# Designing a nanobody against a Streptomyces RICIN domain-containing protein

The target is a RICIN domain-containing protein from Streptomyces.

Target sequence: MGSVLAAPAQAAPTASAFIHQQSGRCLDGSVSQGIRLNTCNTGAYQSWTQVGNALRHSQSGMCLDGSISAGVRLNTCNQSVHQNWL

Starting nanobody, numbered sequentially along its chain: QVQLVESVGGLVQPGDSLRLSCAASGPTFSNYLMAWFRQVPGKEREFVSHITSGGYTRYADSVEGRFTISRDSAKRTVYLQMNTLAPEDTAAYYCAAYRSVGGFVFPRLTHASWGQGTLVTVSS

This is the structural model for those sequences.
């Protein structure tokens, strides 16, 4: 299995893993299962791109979204404060 | 800002072991993911190993089973124990630190802090 860390700038910006320090797991998302921490892999379900201050999920094309009422989930990218993570 | 200083590398023979260390100075060592990379002249810098602040490790396939990363929070130091060295391990080795936010590291968005690098040469 390859590295989830990027080498220093060697190509155009690409998607990246989101590594949880205290578990060593990666942020993983799917439309059907929601957001969770899974064993790190190099797959699209654990691949995230910065778009403005939002995090866009490679597999679904949706953004990480959070509100008290809906929790943390994937949602259509909408530039709202609920998607402002970075 | 964290500053990283690698130990002196060396010239060794095939089959030998060598331990690199990387001392970190600056704010809060305990929040960093620490990593080692290496670079052969003319090639891109490649991942060797990382250790999270929680102690979880990963290795490149080419070094797994031979290299061990560890960290010592009291000494603010990360180590790379390199066993069974081969000529293919000849490279400049770089220590890197990735700052976490909210307990996560996002490597492509976090500009890592880098050491100056240290040369390890394994005779052929």
């Amino acid at each position: 299995m390859g590295s989830v860390l990027a080498a220093p700038a060697q190509a155009a910006p690409t998607a990246s893993a989101f590594i949880h320090q205290q578990s060593g797991r990666c942020l993983d998302g799917s439309v059907s299962q929601g957001i969770r921490l899974n064993t790190c892999n190099t797959g699209a379900y654990q691949s995230w791109t910065q778009v403005g201050n939002a995090l866009r999920h490679s597999q679904s094309g949706m953004c990480l979204d959070g509100s008290i009422s809906a929790g943390v989930r994937l949602n259509t990218c909408n530039q709202s404060v609920h998607q402002n993570w970075l | 800002q964290v500053q990283l200083v690698e130990s002196v590398g060396g010239l060794v023979q095939p089959g030998d072991s060598l331990r690199l260390s990387c001392a970190a100075s600056g704010p809060t060592f305990s929040n960093y993911l620490m990593a080692w990379f290496r670079q052969v002249p003319g090639k891109e810098r490649e991942f060797v190993s990382h250790i999270t602040s929680g102690g979880y490790t990963r290795y490149a396939d080419s070094v797994e089973g031979r290299f061990t990363i560890s960290r010592d929070s009291a000494k603010r130091t990360v180590y790379l124990q390199m066993n069974t060295l081969a000529p293919e391990d000849t490279a400049a080795y770089y220590c890197a630190a990735y700052r976490s936010v909210g307990g996560f590291v996002f490597p492509r968005l976090t500009h890592a802090s880098w050491g100056q690098g240290t040369l390890v040469t394994v005779s052929s």

Every structure and binding effect described here is computed, not measured.

## CDR3 near target Ser16

Q: The binder's Phe106, in CDR3, rests against target Ser16, Ala17, Phe18, Trp48 and Leu55. What does changing phenylalanine 106 to histidine do?

A: Predicted binding is much stronger, and this mutant becomes the current lead. His106 packs against target residues 16 to 18 and hydrogen-bonds to the backbone of Ser16 and Trp48, while binder Arg108 loses its backbone bond to Ser16. A site lined with polar backbone probably suits a bulky hydrophobic group poorly.

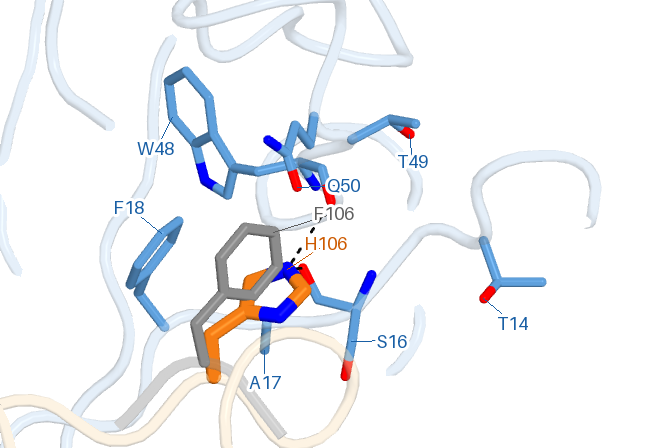
Phenylalanine 106 (gray) to histidine (orange), with target residues in blue, including Ser16, Phe18 and Trp48. Here and below, any dashes link polar atoms that lie close in one sampled model; the text counts only contacts that most of the models share.

Q: Nearby, binder Arg108 lies against target Thr14 and Ser16. How does arginine 108 to glycine fare?

A: It is expected to help, so the current lead now carries His106 and Gly108. Glycine only grazes those residues, but binder Leu33 and Phe37 reach target Leu5, and binder Arg58 hydrogen-bonds to the backbone of target Cys40. Shedding a long side chain may let the nanobody settle more closely.

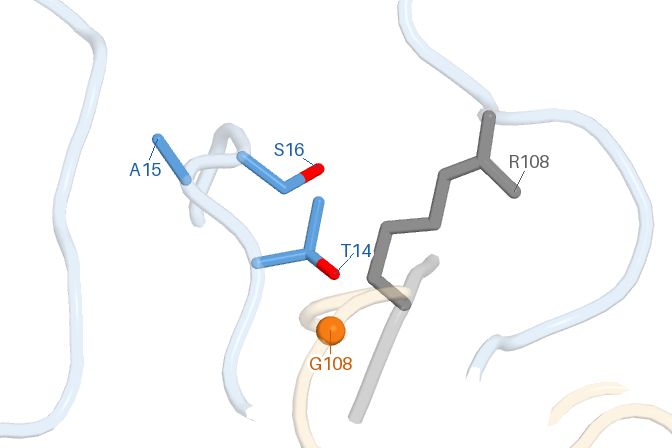
Arginine 108 to glycine, beside target Thr14, Ala15 and Ser16.

## Along target Phe18 to Gly24

Q: In CDR2, Tyr56 covers target Gln22, Ser23 and Gly24. What follows from tyrosine 56 to arginine?

A: Predicted binding is weaker, and Tyr56 stays. Arginine keeps the contacts with Ser23 and Gly24 but loses Gln22. A flexible, charged chain may lie against this loop less well than a flat ring.

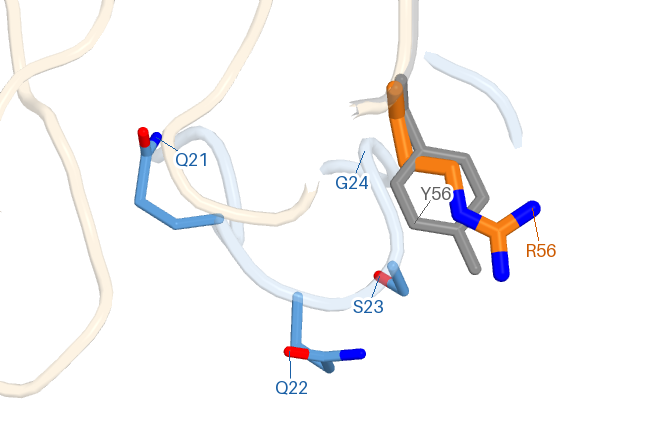
Tyrosine 56 to arginine, with target Gln21 to Gly24.

Q: Phe104 in CDR3 contacts target Phe18, Ile19, His20 and Leu37. What is the effect of phenylalanine 104 to isoleucine?

A: This replacement is expected to hurt badly and is dropped. Isoleucine still touches residues 18 to 20 but no longer reaches Leu37, and binder Tyr98 loses a hydrogen bond to target Ala6. Hydrophobic character alone seems insufficient without the ring's length and breadth.

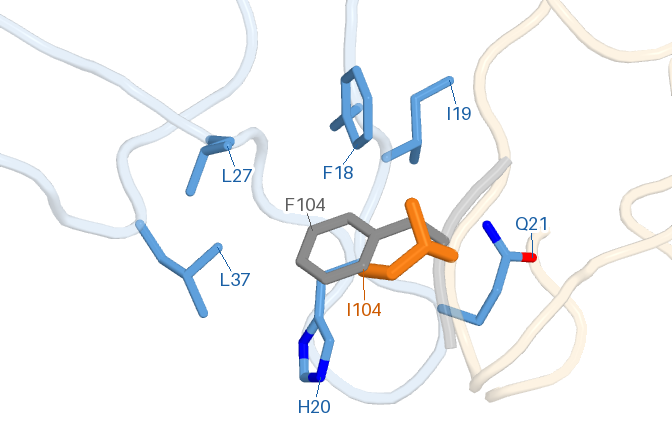
Phenylalanine 104 to isoleucine, among target Phe18, Ile19, His20, Leu27 and Leu37.

Q: Leu33 in CDR1 touches target Leu5, Ile19 and Gln21. What happens with leucine 33 to phenylalanine?

A: Predicted binding is much weaker, so the current lead keeps leucine. The ring touches the same residues, although the bond from binder Tyr98 to target Ala6 disappears. Crowding is plausible, but the contacts do not explain so large a loss.

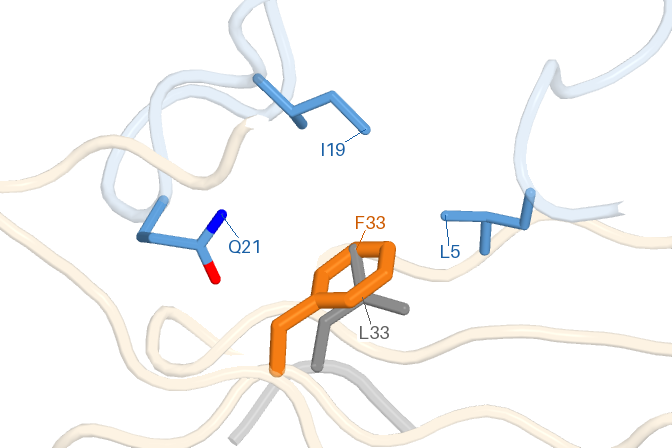
Leucine 33 to phenylalanine, facing target Leu5, Ile19 and Gln21.

Q: Returning to binder Tyr56, which lies over target Gln22 to Gly24, what about tyrosine 56 to histidine?

A: Predicted binding is about the same, and tyrosine is retained. Histidine packs against Ser23 and Gly24 and hydrogen-bonds to the backbone of Gln22 and Ser23. Those bonds may offset the packing lost at Gln22.

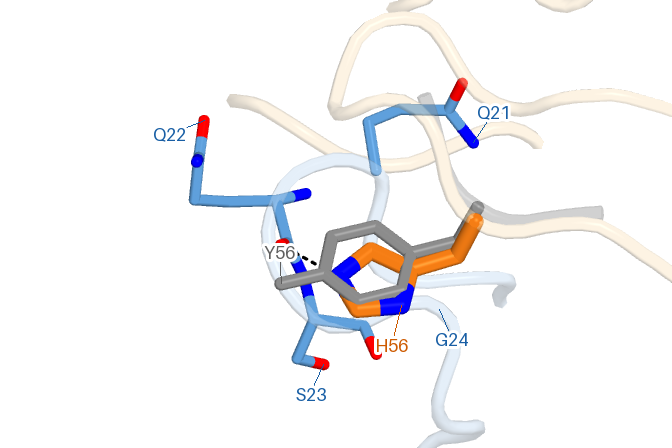
Tyrosine 56 to histidine, next to target Gln21 to Gly24.

## The middle of CDR3

Q: Binder His106 bonds to the backbone of target Ser16 and Trp48 and packs against residues 16 to 18. With Gly108 present, what does histidine 106 to phenylalanine do?

A: The reversal is expected to hurt and is not kept. Phenylalanine touches target Ser16, Phe18, Trp48, Thr49 and Leu55, but its ring cannot make histidine's hydrogen bonds. The mismatch between a bulky nonpolar group and polar backbone probably returns.

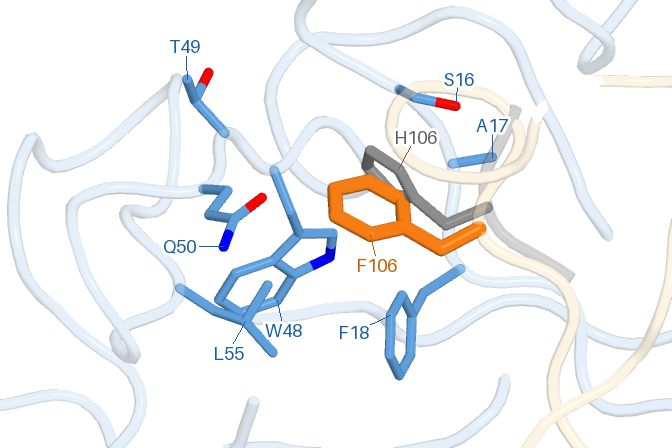
Histidine 106 to phenylalanine, near target Ser16, Phe18, Trp48, Thr49 and Leu55.

Q: Binder Val105 forms a backbone-to-backbone hydrogen bond with target Ile19 and leans on Gln21. How does valine 105 to leucine turn out?

A: Predicted binding is far weaker, and valine remains. The backbone bond survives, but the side chain packs against Ile19 instead of Gln21, and binder Leu33 loses contact with Ile19. The longer side chain probably disturbs a tight fit.

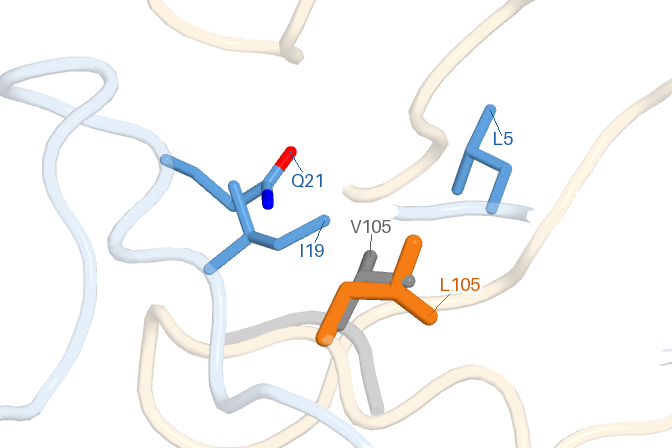
Valine 105 to leucine, with target Leu5, Ile19 and Gln21.

Q: Binder Gly103 pairs its backbone with that of target Gln21. What comes of glycine 103 to glutamate?

A: It is expected to hurt, so glycine stays. The pairing persists and binder Asn31 and Ser100 gain hydrogen bonds to Gln21, but binder Leu33 and Ser100 stop packing against it. Adding a side chain may distort the loop around this glutamine.

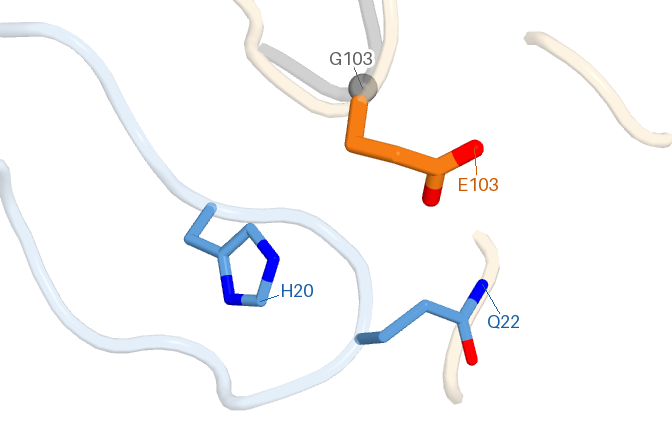
Glycine 103 to glutamate, near target His20 and Gln22.

Q: Consider again binder His106, bonded to target Ser16 and Trp48. What is the result of histidine 106 to leucine?

A: This mutant has weaker predicted binding and is set aside. Leucine packs only against target Phe18, and binder Leu109 loses target Phe18 and Leu86. Like phenylalanine, it may take up room without satisfying the nearby polar groups.

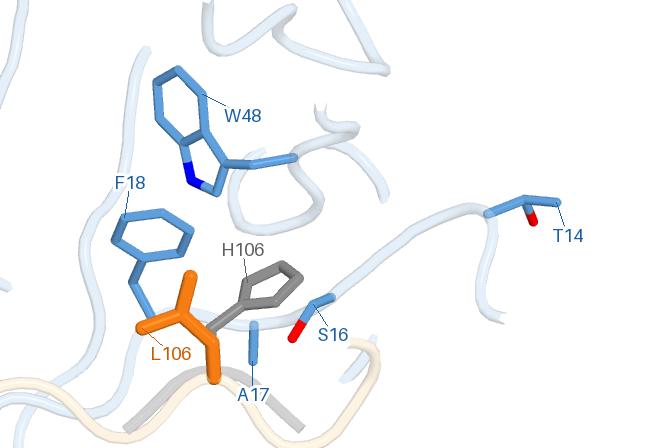
Histidine 106 to leucine, beside target Ser16, Ala17, Phe18 and Trp48.

## The CDR2 and CDR3 flanks

Q: Tyr59 in CDR2 only brushes target Met1. What does tyrosine 59 to phenylalanine change?

A: Predicted binding is essentially unchanged, as is the current lead. Phenylalanine makes no lasting target contact, which suggests that tyrosine's hydroxyl contributes little.

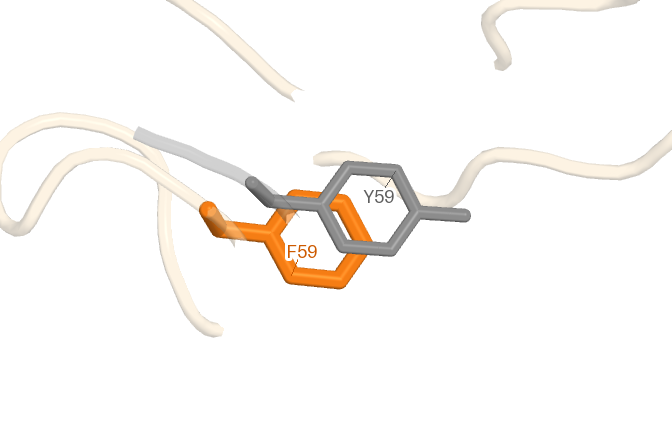
Tyrosine 59 to phenylalanine, with no target residue close enough to draw.

Q: At the same binder position, with its faint contact to target Met1, what about tyrosine 59 to lysine?

A: It is expected neither to help nor to hurt, and is not adopted. Lysine finds no steady target partner, so its charge probably sits in solvent.

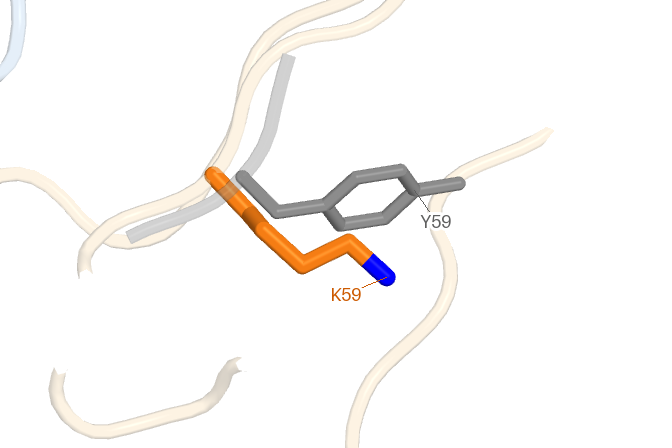
Tyrosine 59 to lysine, with no target residue within drawing range.

Q: Leu109 in CDR3 nestles against target Phe18, Gln50 and Leu86. How does leucine 109 to lysine compare?

A: Predicted binding is weaker, and leucine is kept. Lysine touches and hydrogen-bonds to Gln50 but gives up Phe18 and Leu86. An exposed polar bond seems poor compensation for that hydrophobic packing.

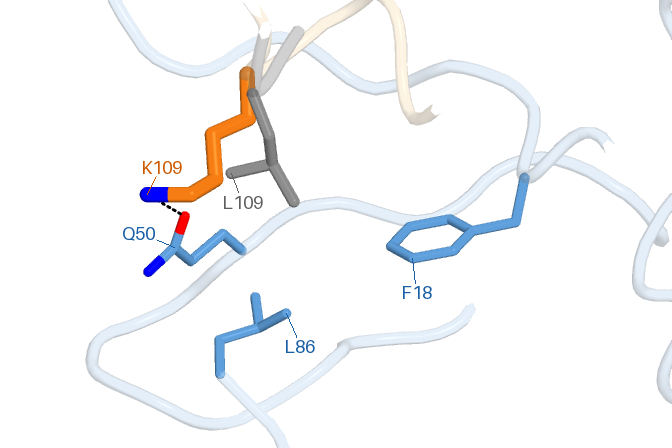
Leucine 109 to lysine, among target Phe18, Gln50 and Leu86.

Q: Binder His106 still holds the backbone of target Ser16 and Trp48. What happens with histidine 106 to proline?

A: Predicted binding holds about level, and the current lead keeps histidine. Proline loses those bonds and touches target Leu86 instead, while binder Phe37 and Arg45 gain target Ala7 and Pro8, respectively. Histidine's bonds are therefore not essential in these models, and a compact, rigid residue may offer another way to fit.

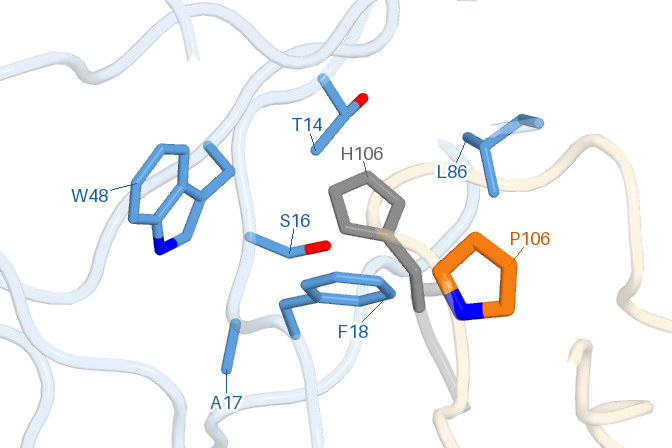
Histidine 106 to proline, with target Ser16, Phe18, Trp48 and Leu86.

Q: Tyr98 in CDR3 packs against target Leu5 and hydrogen-bonds to the backbone of Ala6. What does tyrosine 98 to leucine do?

A: The replacement is expected to hurt, so tyrosine remains. Leucine keeps the Leu5 contact but has no hydroxyl to offer Ala6. Losing that bond is a likely cause.

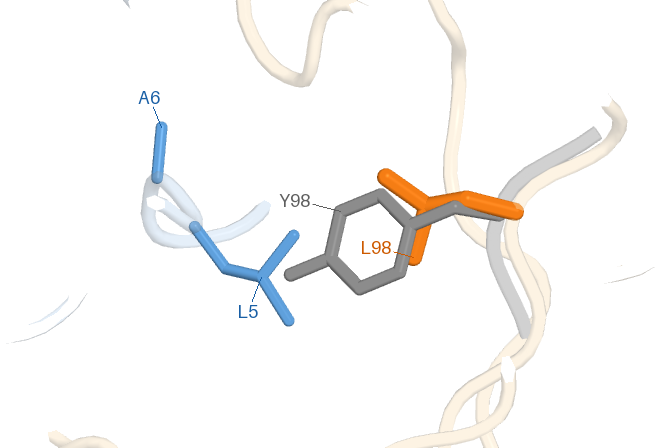
Tyrosine 98 to leucine, beside target Leu5 and Ala6.

## Target Gln21 and the N-terminal segment

Q: Ser100 in CDR3 sits against target Gln21. What follows from serine 100 to tyrosine?

A: Predicted binding is much weaker, and the mutant is dropped. Tyrosine still touches Gln21, but binder Leu33 loses its packing there and binder Thr52 its hydrogen bond. The large ring probably pushes this cluster apart.

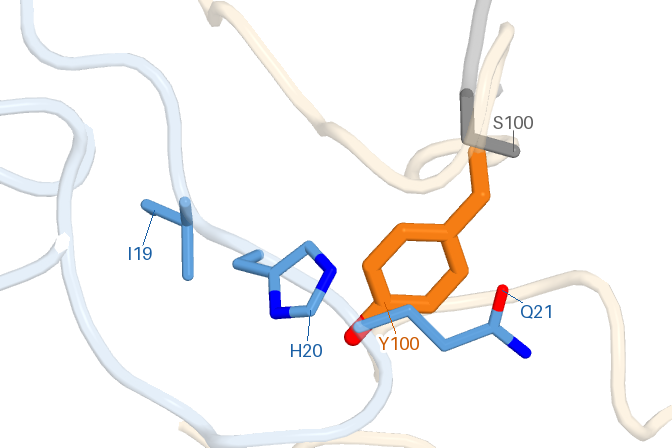
Serine 100 to tyrosine, next to target Ile19, His20 and Gln21.

Q: Thr52 in CDR2 packs against target Gln21 and hydrogen-bonds to its backbone. How does threonine 52 to alanine fare?

A: It is expected to hurt greatly, so threonine stays. Alanine still touches Gln21 but cannot make the bond, and binder Ser100 loses its Gln21 contact. The hydroxyl likely helps anchor this part of the target.

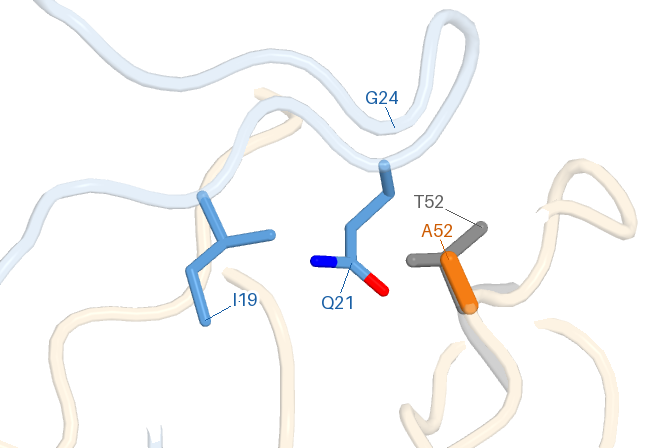
Threonine 52 to alanine, with target Ile19, Gln21 and Gly24.

Q: Binder Tyr59 has only its glancing contact with target Met1. What is the effect of tyrosine 59 to serine?

A: Predicted binding hardly moves, and tyrosine is retained. Serine has no steady target contact. Binder Leu33 and Phe37 also lose target Leu5, and binder Phe47 loses target Ser3, so those contacts may be individually dispensable.

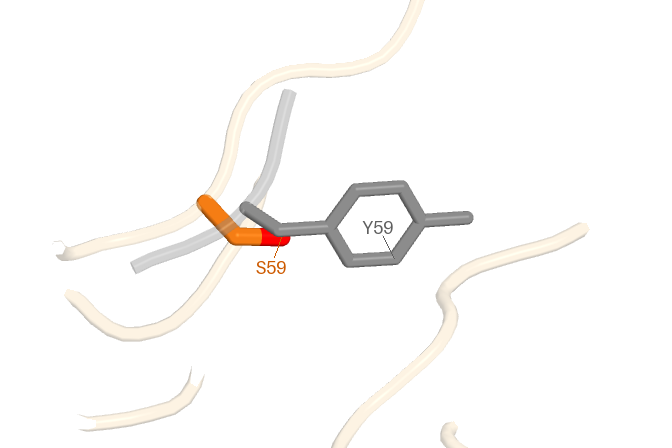
Tyrosine 59 to serine, with no target residue near enough to show.

## The whole interface

The best design overall combines phenylalanine 106 to histidine with arginine 108 to glycine. Its predicted binding is much stronger than that of the starting nanobody, and its interface is modelled with confidence.

Final sequence: QVQLVESVGGLVQPGDSLRLSCAASGPTFSNYLMAWFRQVPGKEREFVSHITSGGYTRYADSVEGRFTISRDSAKRTVYLQMNTLAPEDTAAYYCAAYRSVGGFVHPGLTHASWGQGTLVTVSS

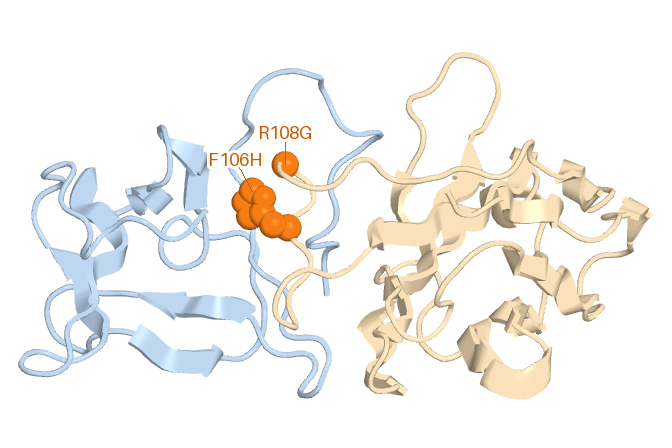
The final complex, with the target in pale blue, the binder in pale orange and the side chains that differ from the start as orange spheres.

The predictions favor a close fit around target Ile19 and Gln21. On the binder, that means a hydrogen-bonding threonine at 52, a small residue at 100, glycine at 103, valine at 105 and leucine at 33. Enlarging any of the last four weakens predicted binding.

On either side, the models favor binder Phe104 reaching target Leu37, a hydrophobic residue at 109 against target Phe18 and Leu86, and Tyr98 bonding to target Ala6. Binder position 56 takes tyrosine or histidine over arginine. Near target Ser16, the preference is for histidine or proline at 106 and glycine over arginine at 108, while position 59 tolerates every replacement tried.

The changes to avoid, according to these predictions, are extra bulk around target Gln21, phenylalanine or leucine at binder 106, a charged residue at 109, and the loss of the ring at 104 or the hydroxyl-bearing side chains at 52 and 98.